# Nanobody edits at the interface with ElaA

The target was protein ElaA from Gammaproteobacteria.

Target sequence: MTWMCCQFNELSSLQLYDVLQLRSAIFVVEQDCAYQDIDGLDTHSETRHLLHYNEAGELLAYLRILAAGVSYPDVAIGRVVTAASGRGQGLGHQLLDRGINAAKSVWPEQDLYLSAQAHLQHYYQRYGFITETAEYLEDGILHVGMRWQANTEYSKSS

Starting nanobody, numbered sequentially along the chain: QVQLVESGGGLVQAGGSLRLSCAASRRTSSALYMAWFRQAPGKEREFVAKIRTVDGSTTYGDSVKGRFTISRDKGKNTVYLQMDSLKPEDTAVYYCAATHAERFTGSEEEAAYWGQGTQVTVSS

Structure prediction before any mutation:
């Protein structure tokens, strides 16, 4: 069982394929949302890809971290996803925990930002994200913007 | 609480110019787009222009291309609409909007915040 945090040039072709396949399966197919998920930001040199494989070689969890100014003015966590086969195992908690720590390791002075589906606000709040925006529609789904402040003491691991 | 406040509206003769301003609170600094919409009497609210905050790229509604220019003061969270070659058909209440949507299409449902509007009247 392997956790990896990679820049784009550190991903193998098969790892990149697995990432895009998982994102397409969940965000486009399962959520029935036609949008351009492959947005050109995956290849940015500072982008971080956090991957989790099981022992069978199946990608179970993923998120993407964008440097400040690439999408949002702040460091942005997005594409937070778990495979359907990995649900109910606590992987969402491990994924977000590791994502926050990875972002802090690379950019310790930067706030983190994410655009959350509104129904998931309470999930992200457990990690110190604070809702800072009104609701807005994106791709037909209600969202809120949430901020993790750089000076937040973060030691939660379980 | 985020507030957007428009100013610069008024009465102008056809062929004239106006410049609208929209001031925003610091909390909209994370917004990805700022935009202008307008609503003429008896009509639906119409997209006018948007600007992407991180790179300044702009998009315009077809009815205003070449006549209107959206711009932004990078440090002050202020957006402007320069309106040139005004026509009576441009008469409307103009609204400033902001959104955090990554893929803002110009639909009003995507806006997170709205101003109260400023009236522009173009006389013939």
């Amino acid at each position: 069982m392997t956790w990896m945090c990679c820049q784009f040039n550190e991903l193998s072709s098969l790892q990149l394929y697995d990432v895009l396949q998982l994102r397409s399966a969940i965000f486009v197919v399962e959520q029935d949302c036609a949008y351009q998920d492959i947005d050109g930001l995956d290849t940015h040199s500072e982008t971080r890809h956090l991957l989790h494989y099981n022992e069978a070689g199946e990608l179970l969890a993923y998120l993407r971290i964008l440097a400040a100014g690439v999408s949002y003015p702040d460091v942005a966590i997005g594409r937070v996803v778990t495979a359907a086969s990995g649900r109910g195992q606590g992987l969402g908690h491990q994924l977000l925990d590791r994502g926050i720590n990875a972002a802090k390791s690379v950019w310790p002075e930067q706030d983190l930002y994410l655009s959350a589906q509104a129904h998931l606000q309470h999930y992200y709040q457990r990690y110190g994200f604070i809702t800072e925006t009104a609701e807005y529609l994106e791709d037909g789904i209600l969202h809120v913007g949430m901020r993790w402040q750089a000076n937040t003491e973060y030691s939660k691991s379980s | 609480q985020v507030q957007l406040v428009e100013s610069g509206g008024g009465l102008v003769q056809a062929g004239g110019s106006l410049r609208l301003s929209c001031a925003a609170s610091r909390r909209t600094s994370s917004a990805l787009y700022m935009a202008w919409f307008r609503q003429a009497p008896g009509k639906e609210r119409e997209f006018v222009a948007k600007i992407r905050t991180v790179d300044g790229s702009t998009t315009y509604g077809d009815s205003v291309k070449g006549r209107f220019t959206i711009s932004r003061d990078k440090g002050k969270n202020t957006v402007y609409l320069q309106m040139d070659s005004l026509k009576p058909e441009d008469t409307a209440v103009y609204y400033c909007a902001a959104t955090h949507a990554e893929r803002f299409t110009g639909s009003e449902e995507e806006a997170a915040y709205w101003g109260q509007g400023t009236q522009v009247t173009v006389s013939s």

All structures and binding outcomes were predicted from models of the interface, and none was measured.

## The target's Gly69–Pro73 loop and Leu137 strand

The first mutant of the starting nanobody combined Val54Tyr in CDR2 with Glu110Trp in CDR3. Val54 had rested against target Tyr72 and Pro73, while Glu110 only grazed target Tyr136 and Leu137. The pair was predicted to impair binding, and the starting design remained the reference. Tyr54 hydrogen-bonded to the backbone of target Gly69 and kept Pro73 but left Tyr72, and Trp110 made little contact. Binder Ala112 and Tyr113 lost contacts too, suggesting that one or both rings disturbed the fit.

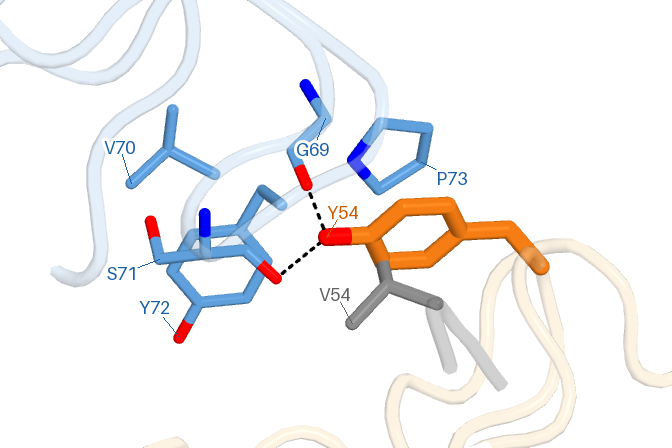
Val54Tyr beside target Gly69 to Pro73, with the old side chain gray, the new one orange and target residues blue. Throughout, dashed lines are the polar contacts of just the one model drawn; the text follows the consensus of the predictions, so the two can differ.

Ser29Thr in CDR1 was paired with Glu110Gln. Ser29 had brushed target Pro73, and Glu110 lay loosely by target Tyr136 and Leu137. This mutant was predicted to improve binding and became the reference. Thr29 remained peripheral, whereas Gln110 packed against target Leu137. A neutral amide may settle more easily than a carboxylate on this hydrophobic residue in an acidic stretch, although the two edits were not separated.

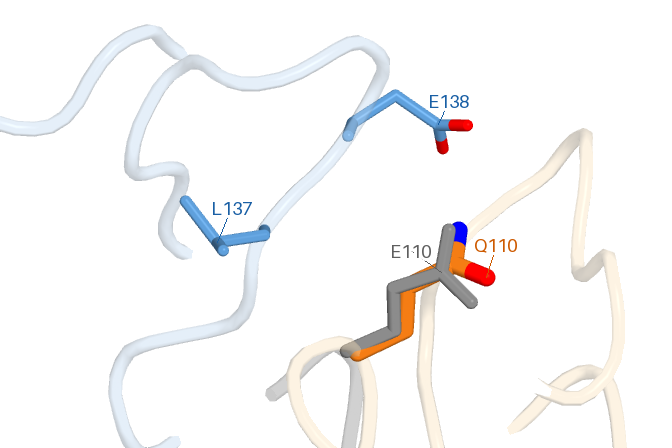
Glu110Gln near target Leu137 and Glu138.

Leu32Val shortened a CDR1 side chain lying on target Tyr72, and Gln110Glu restored the charge beside target Leu137. By the model, the mutant was less likely to bind. Val32 still reached Tyr72, but Glu110 drew away from Leu137, and binder Arg103 and Tyr113 lost hydrogen bonds to the target backbone. This fitted a preference for glutamine at 110 without excluding a cost from the valine.

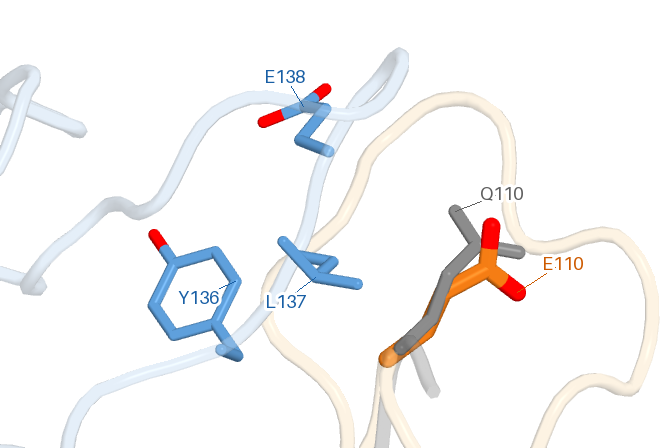
Gln110Glu near target Tyr136, Leu137 and Glu138.

The next edits were Leu32Arg and, in CDR3, Tyr113Asn. Leu32 had contacted target Tyr72, and binder Tyr113 had packed on target Ala134 and hydrogen-bonded to its backbone. Together they were predicted to be highly damaging. Arg32 lay along target Ser71 and Tyr72, but Asn113 only skimmed target Thr133, and binder Ala101 and Gln110 lost packing. Removing the ring may have loosened CDR3, though the new charge at 32 could also have contributed.

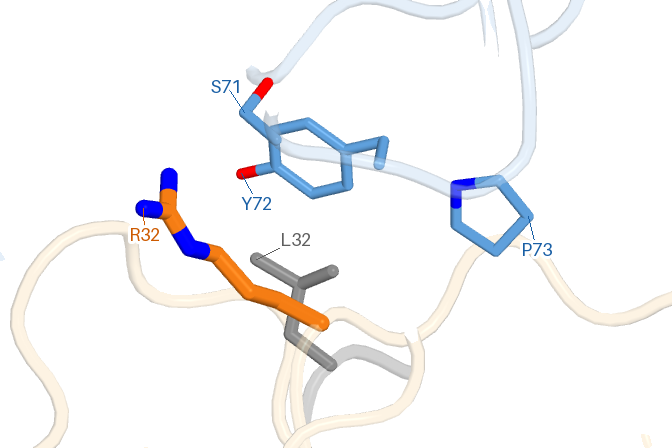
Leu32Arg beside target Ser71, Tyr72 and Pro73.

## CDR3 and the CDR1 edge

Thr99Asn and Ala112Leu altered two CDR3 residues near target Tyr136, which Thr99 touched lightly and Ala112 packed against. The prediction was strongly deleterious. The model could not place the mutant with confidence, so no new contacts could be assigned. Leucine may have been too large for the space beside Tyr136, or asparagine may have altered the base of the loop.

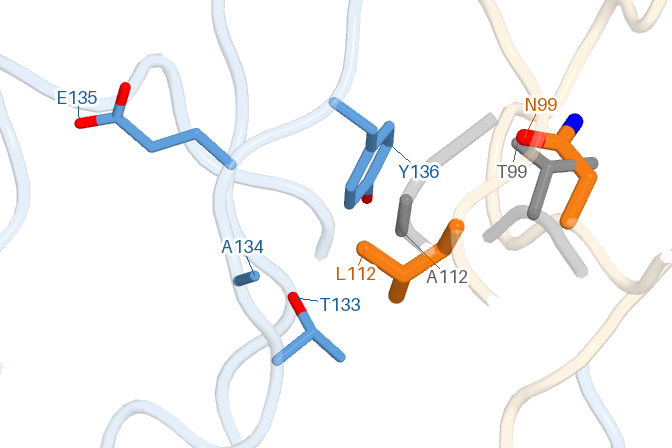
Ala112Leu and Thr99Asn near target Thr133 to Tyr136.

Leu32Gly removed the side chain resting on target Tyr72, while Ala111Pro changed a CDR3 residue in faint contact with target Glu135 and Tyr136. The model made this mutant far less likely to bind and gave it no reliable binding position. Glycine gives up hydrophobic surface and proline constrains the backbone, so either could have been responsible.

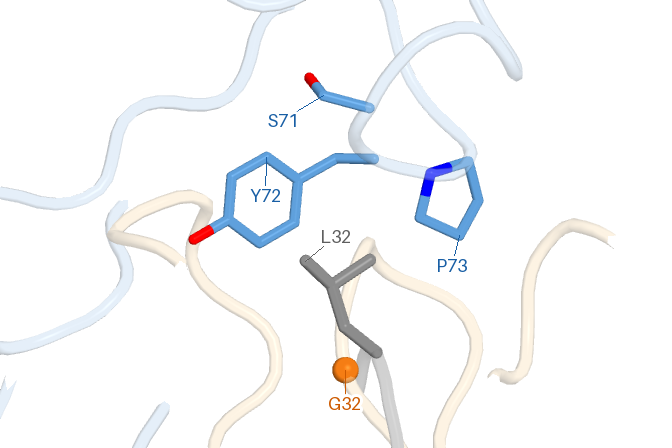
Leu32Gly, laid onto the earlier design's pose, near target Ser71, Tyr72 and Pro73.

Ser30Asp was tested alone. This CDR1 serine had touched target Tyr113 and hydrogen-bonded to target Glu132. The edit was predicted to be neutral, and the reference was kept. Asp30 held no steady contact with the target, and binder Arg103 lost its salt bridge to target Glu138. Neither the serine's contacts nor that bridge therefore seemed essential.

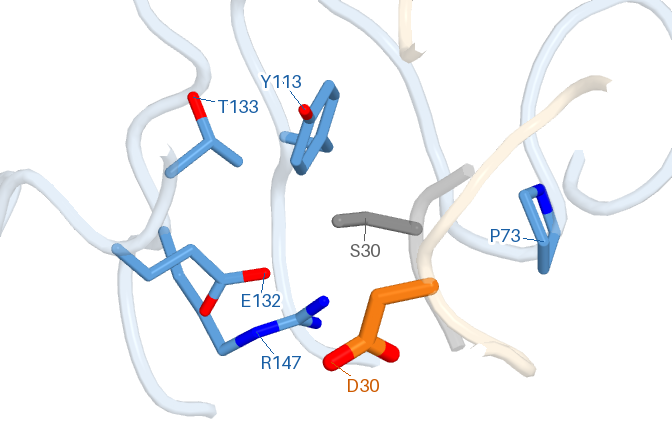
Ser30Asp near target Tyr113, Glu132 and Arg147.

Thr29Ile was combined with His100Asn in CDR3. Thr29 had sat at the fringe of target Pro73 and Arg147, whereas His100 packed on target Thr133 and Tyr136 and made a backbone hydrogen bond to target Tyr72. The combination was predicted to impair binding severely. Ile29 had no stable partner. Asn100 kept the backbone bond and touched target Tyr72, Tyr113 and Tyr136, but left Thr133. A small amide may fill this site less well than a ring, though its effect was not isolated.

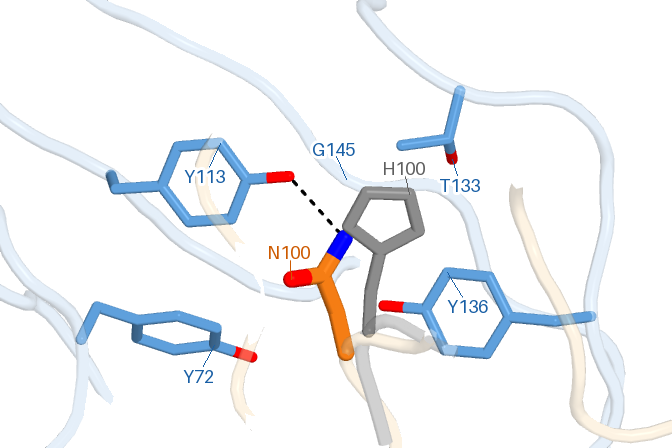
His100Asn among target Tyr72, Tyr113, Thr133 and Tyr136.

Glu102His and Arg103Tyr replaced adjacent charges in CDR3. Both old residues had made backbone hydrogen bonds to target Glu138. Glu102 also lay near the like-charged target Asp39, while Arg103 packed on target Tyr35 and formed salt bridges with target Glu138 and Asp139, despite the nearby target Arg79. The edits were predicted to be very damaging, and no dependable complex emerged. Losing the positive charge facing that acidic pair was a plausible cause, but histidine may have shared the blame.

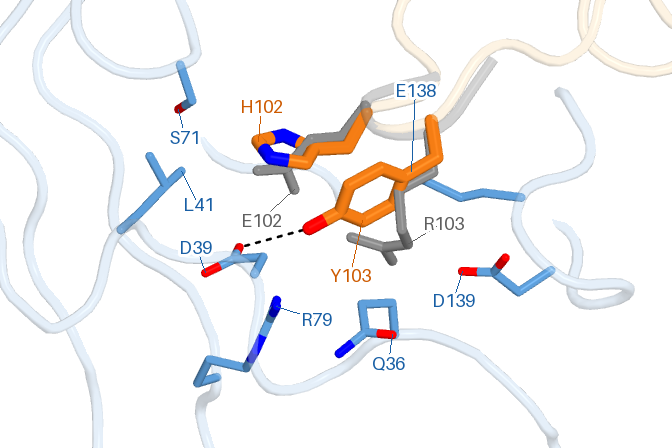
Arg103Tyr and Glu102His near target Asp39, Arg79, Glu138 and Asp139.

## CDR2 and the flanks of the site

Val54Leu lengthened the CDR2 side chain that, in the reference, touched target Gly69 and Pro73. This single edit was predicted to be beneficial and was carried forward. Leu54 spread across target Ser71, Tyr72 and Pro73. Its extra carbon probably let it cover the aromatic and proline rings together, without the rigid bulk of the tyrosine tried earlier.

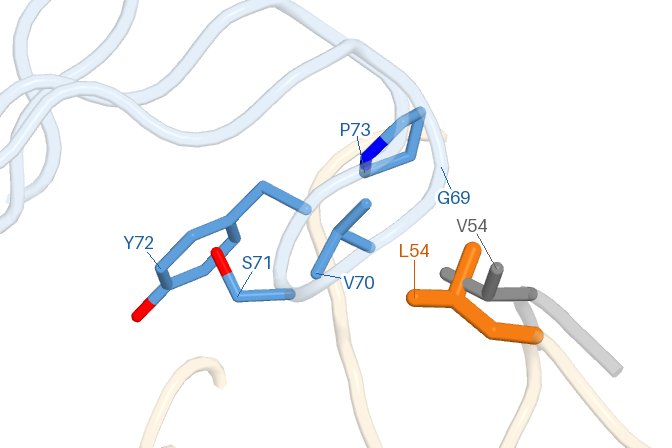
Val54Leu beside target Gly69 to Pro73.

Thr29Arg and Ser30Ala followed. In the new reference, Thr29 had no lasting target contact, and Ser30 only brushed target Pro73, Glu132 and Arg147. The pair was predicted to be tolerated, with no clear gain, and was not kept. Arg29 formed a salt bridge with target Glu132 but also lay against target Arg147, so attraction and repulsion may have cancelled. Ala30 made no steady contact.

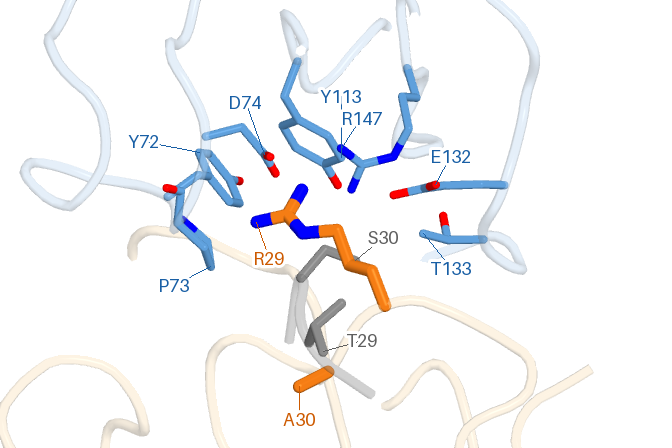
Thr29Arg and Ser30Ala near target Pro73, Glu132 and Arg147.

Glu102Met was paired with Gln110Gly. Glu102 had packed on target Tyr72 and made a backbone hydrogen bond to target Glu138, close to that residue's negative charge. Gln110 had packed on target Leu137 and bonded to its backbone. The prediction was deleterious. Met102 kept its backbone bond and touched target Ser71, while Gly110 scarcely reached the target. Any relief of repulsion at 102 was apparently outweighed, perhaps by the loss of the glutamine contacts.

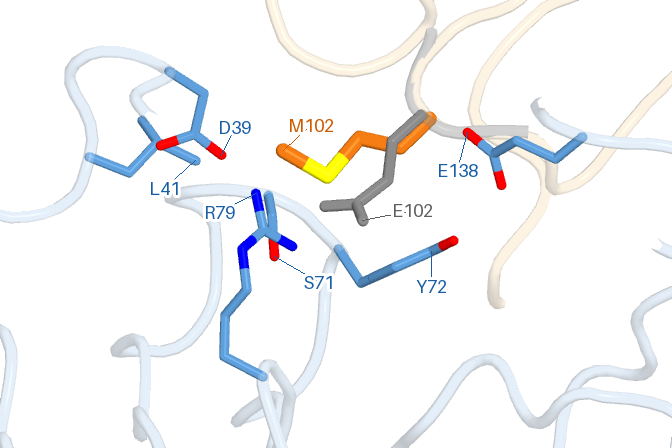
Glu102Met near target Asp39, Ser71, Tyr72 and Glu138.

Leu54Val reversed the CDR2 edit that covered target Ser71, Tyr72 and Pro73, and Glu109Leu changed a CDR3 residue lying on target Leu137. This mutant was much less likely to bind, by the model. Val54 retained only Pro73, though binder Arg52 gained a hydrogen bond to the backbone of target Val70. Leu109 still packed on Leu137. Reduced coverage by valine probably explained part of the decline, but the contacts did not reveal any cost at 109.

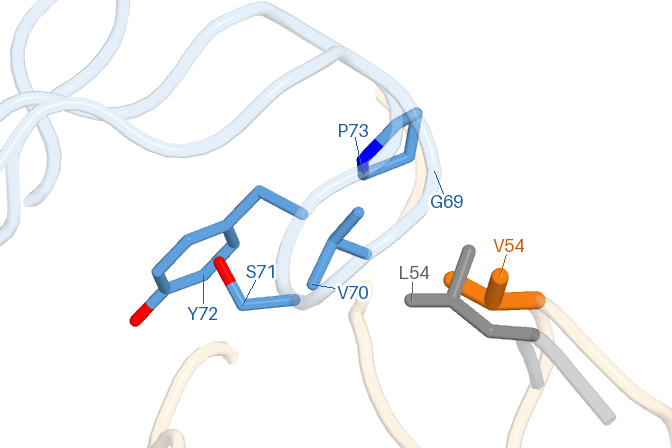
Leu54Val beside target Gly69 to Pro73.

Thr99Ile altered only the CDR3 threonine that grazed target Tyr136. It was predicted to impair binding. Ile99 had no consistent target contact. Although binder Ser30 gained hydrogen bonds, binder Leu54 lost target Tyr72 and Pro73, and binder Tyr113 switched its hydrogen bond from the backbone of target Ala134 to that of Glu132. These distant shifts suggested that Thr99 helped to position the binder indirectly.

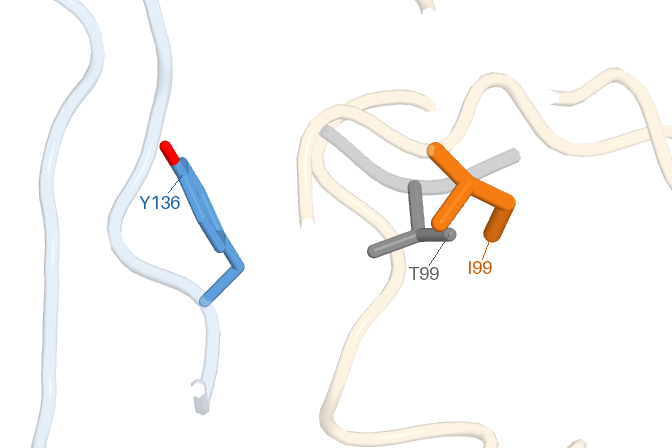
Thr99Ile near target Tyr136.

## The target's Glu132–Tyr136 segment

Ser30Glu was combined with His100Tyr. Ser30 had been in marginal contact with target Pro73, Glu132 and Arg147. His100 had packed on target Thr133 and Tyr136, with its backbone bonded to target Tyr72. The mutant was predicted to be advantageous and became the reference. Glu30 found no steady partner, and Tyr100 kept the histidine's contacts. Binder Thr29 now packed on and hydrogen-bonded to target Glu132, and binder Glu102 reached target Ser71. The larger ring may have filled its site better, but neither edit was tested alone.

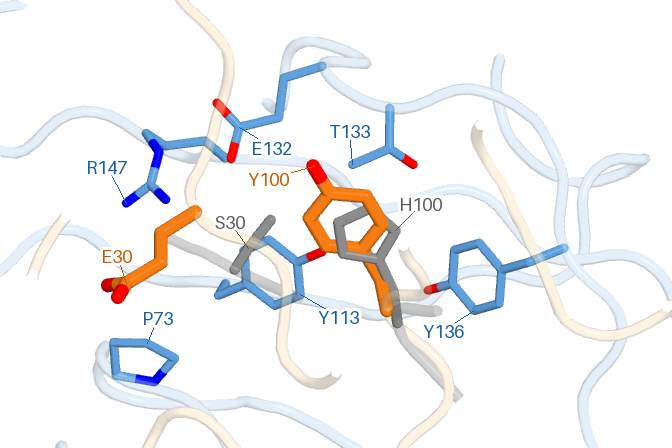
His100Tyr and Ser30Glu near target Glu132, Thr133, Tyr136 and Arg147.

Leu54Phe and Tyr100Arg came next. Leu54 had spanned target Gly69, Ser71, Tyr72 and Pro73, and Tyr100 had lain against target Thr133 and Tyr136. Binding was predicted to be greatly impaired, and the binder's placement became uncertain. Phenylalanine may have fitted the target loop poorly, or a flexible, charged arginine may have been a poor substitute for the ring at 100.

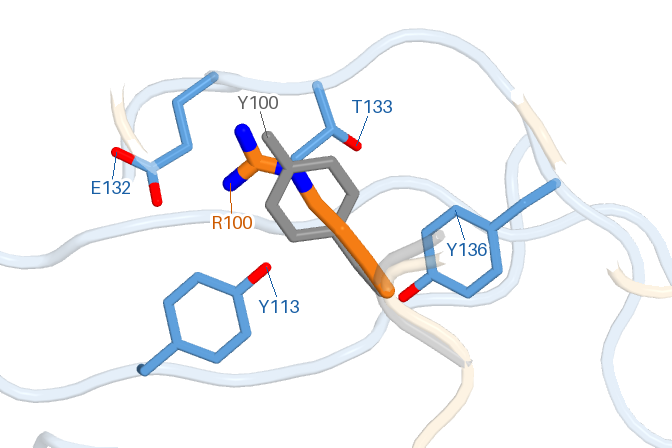
Tyr100Arg near target Tyr113, Glu132, Thr133 and Tyr136.

Tyr100Val changed only the ring that packed on target Thr133 and Tyr136. The edit was predicted to be strongly deleterious. Val100 still touched both residues and kept the backbone hydrogen bond to target Tyr72, while binder Glu102 lost target Ser71. So small a change in contacts did not explain the size of the effect. Valine presumably buried much less surface against the same partners.

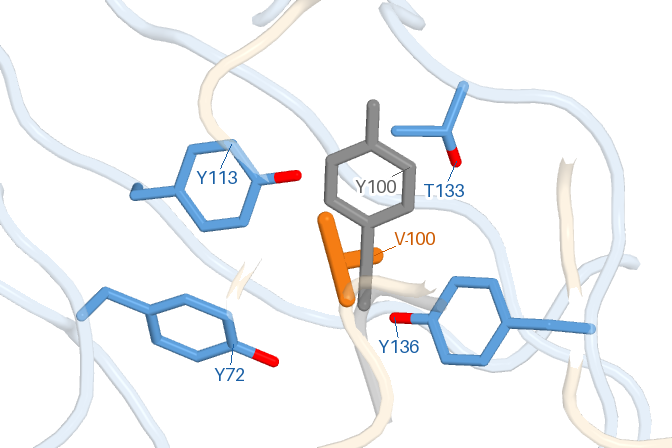
Tyr100Val among target Tyr72, Tyr113, Thr133 and Tyr136.

Thr29Ser was paired with Tyr113Glu. Thr29 had both packed on and hydrogen-bonded to target Glu132, and binder Tyr113 had done likewise with target Ala134. By the model, this mutant was far less likely to bind. Ser29 and Glu113 each kept the hydrogen bond but lost the packing. Polar contacts alone thus seemed insufficient, and a carboxylate may also have been unwelcome beside this acidic segment.

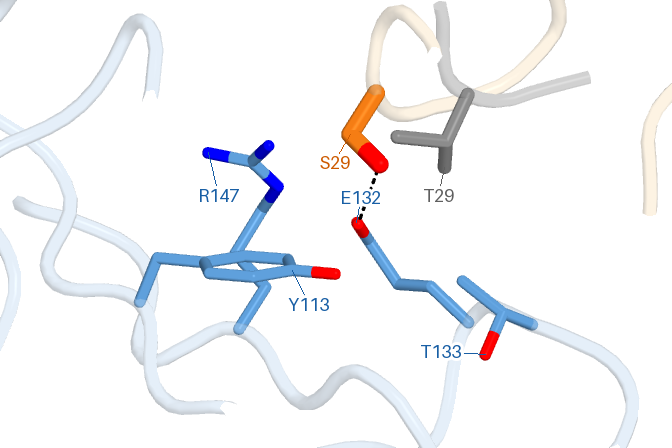
Thr29Ser near target Tyr113, Glu132, Thr133 and Arg147.

## What ElaA wants from a binder

The best design carried Ser29Thr, Ser30Glu, Val54Leu, His100Tyr and Glu110Gln. It had a confidently modelled interface and was predicted to be far more likely to bind than the starting nanobody.

Final sequence: QVQLVESGGGLVQAGGSLRLSCAASRRTTEALYMAWFRQAPGKEREFVAKIRTLDGSTTYGDSVKGRFTISRDKGKNTVYLQMDSLKPEDTAVYYCAATYAERFTGSEEQAAYWGQGTQVTVSS

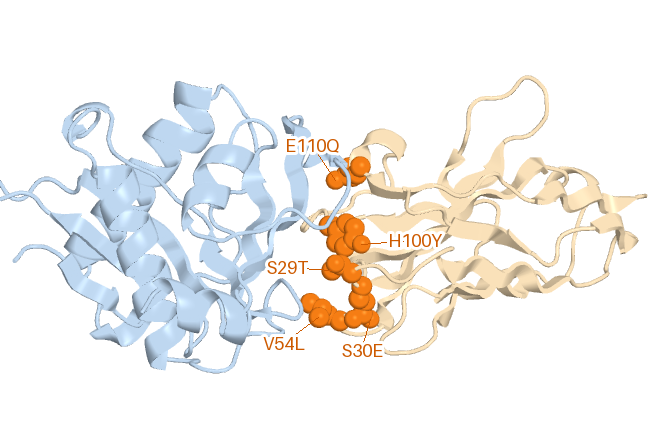
The whole final complex, with the target pale blue, the binder pale orange and side chains that differ from the start as orange spheres.

The predictions favored a binder that gripped both the target's Gly69–Pro73 loop and its Glu132–Asp139 segment. On the loop, they favored medium-sized aliphatic side chains, with Leu32 on target Tyr72 and Leu54 across Tyr72 and Pro73. At binder position 100 they favored an aromatic ring against target Thr133 and Tyr136. The clearest evidence was for positions 54 and 100, where single edits changed the outcome.

Along the acidic segment, the favored design placed a small Ala112 against target Tyr136, binder Tyr113 on target Ala134, and Glu109 and a neutral Gln110 on target Leu137. The backbones of binder Glu102 and Arg103 bonded to target Glu138, and the arginine's charge paired with target Asp139. These preferences were less certain because they came from paired edits. Binder Thr29 met target Glu132 at the edge, and neighbouring position 30 accepted varied side chains.

The predictions argued against valine at binder position 100 and against replacing Thr99, despite its slight contact. With the same caution about paired edits, they also disfavored aromatic rings at 54, loss of the ring at 113 or the charge at 103, glycine at 32 or 110, proline at 111 and added bulk at 112.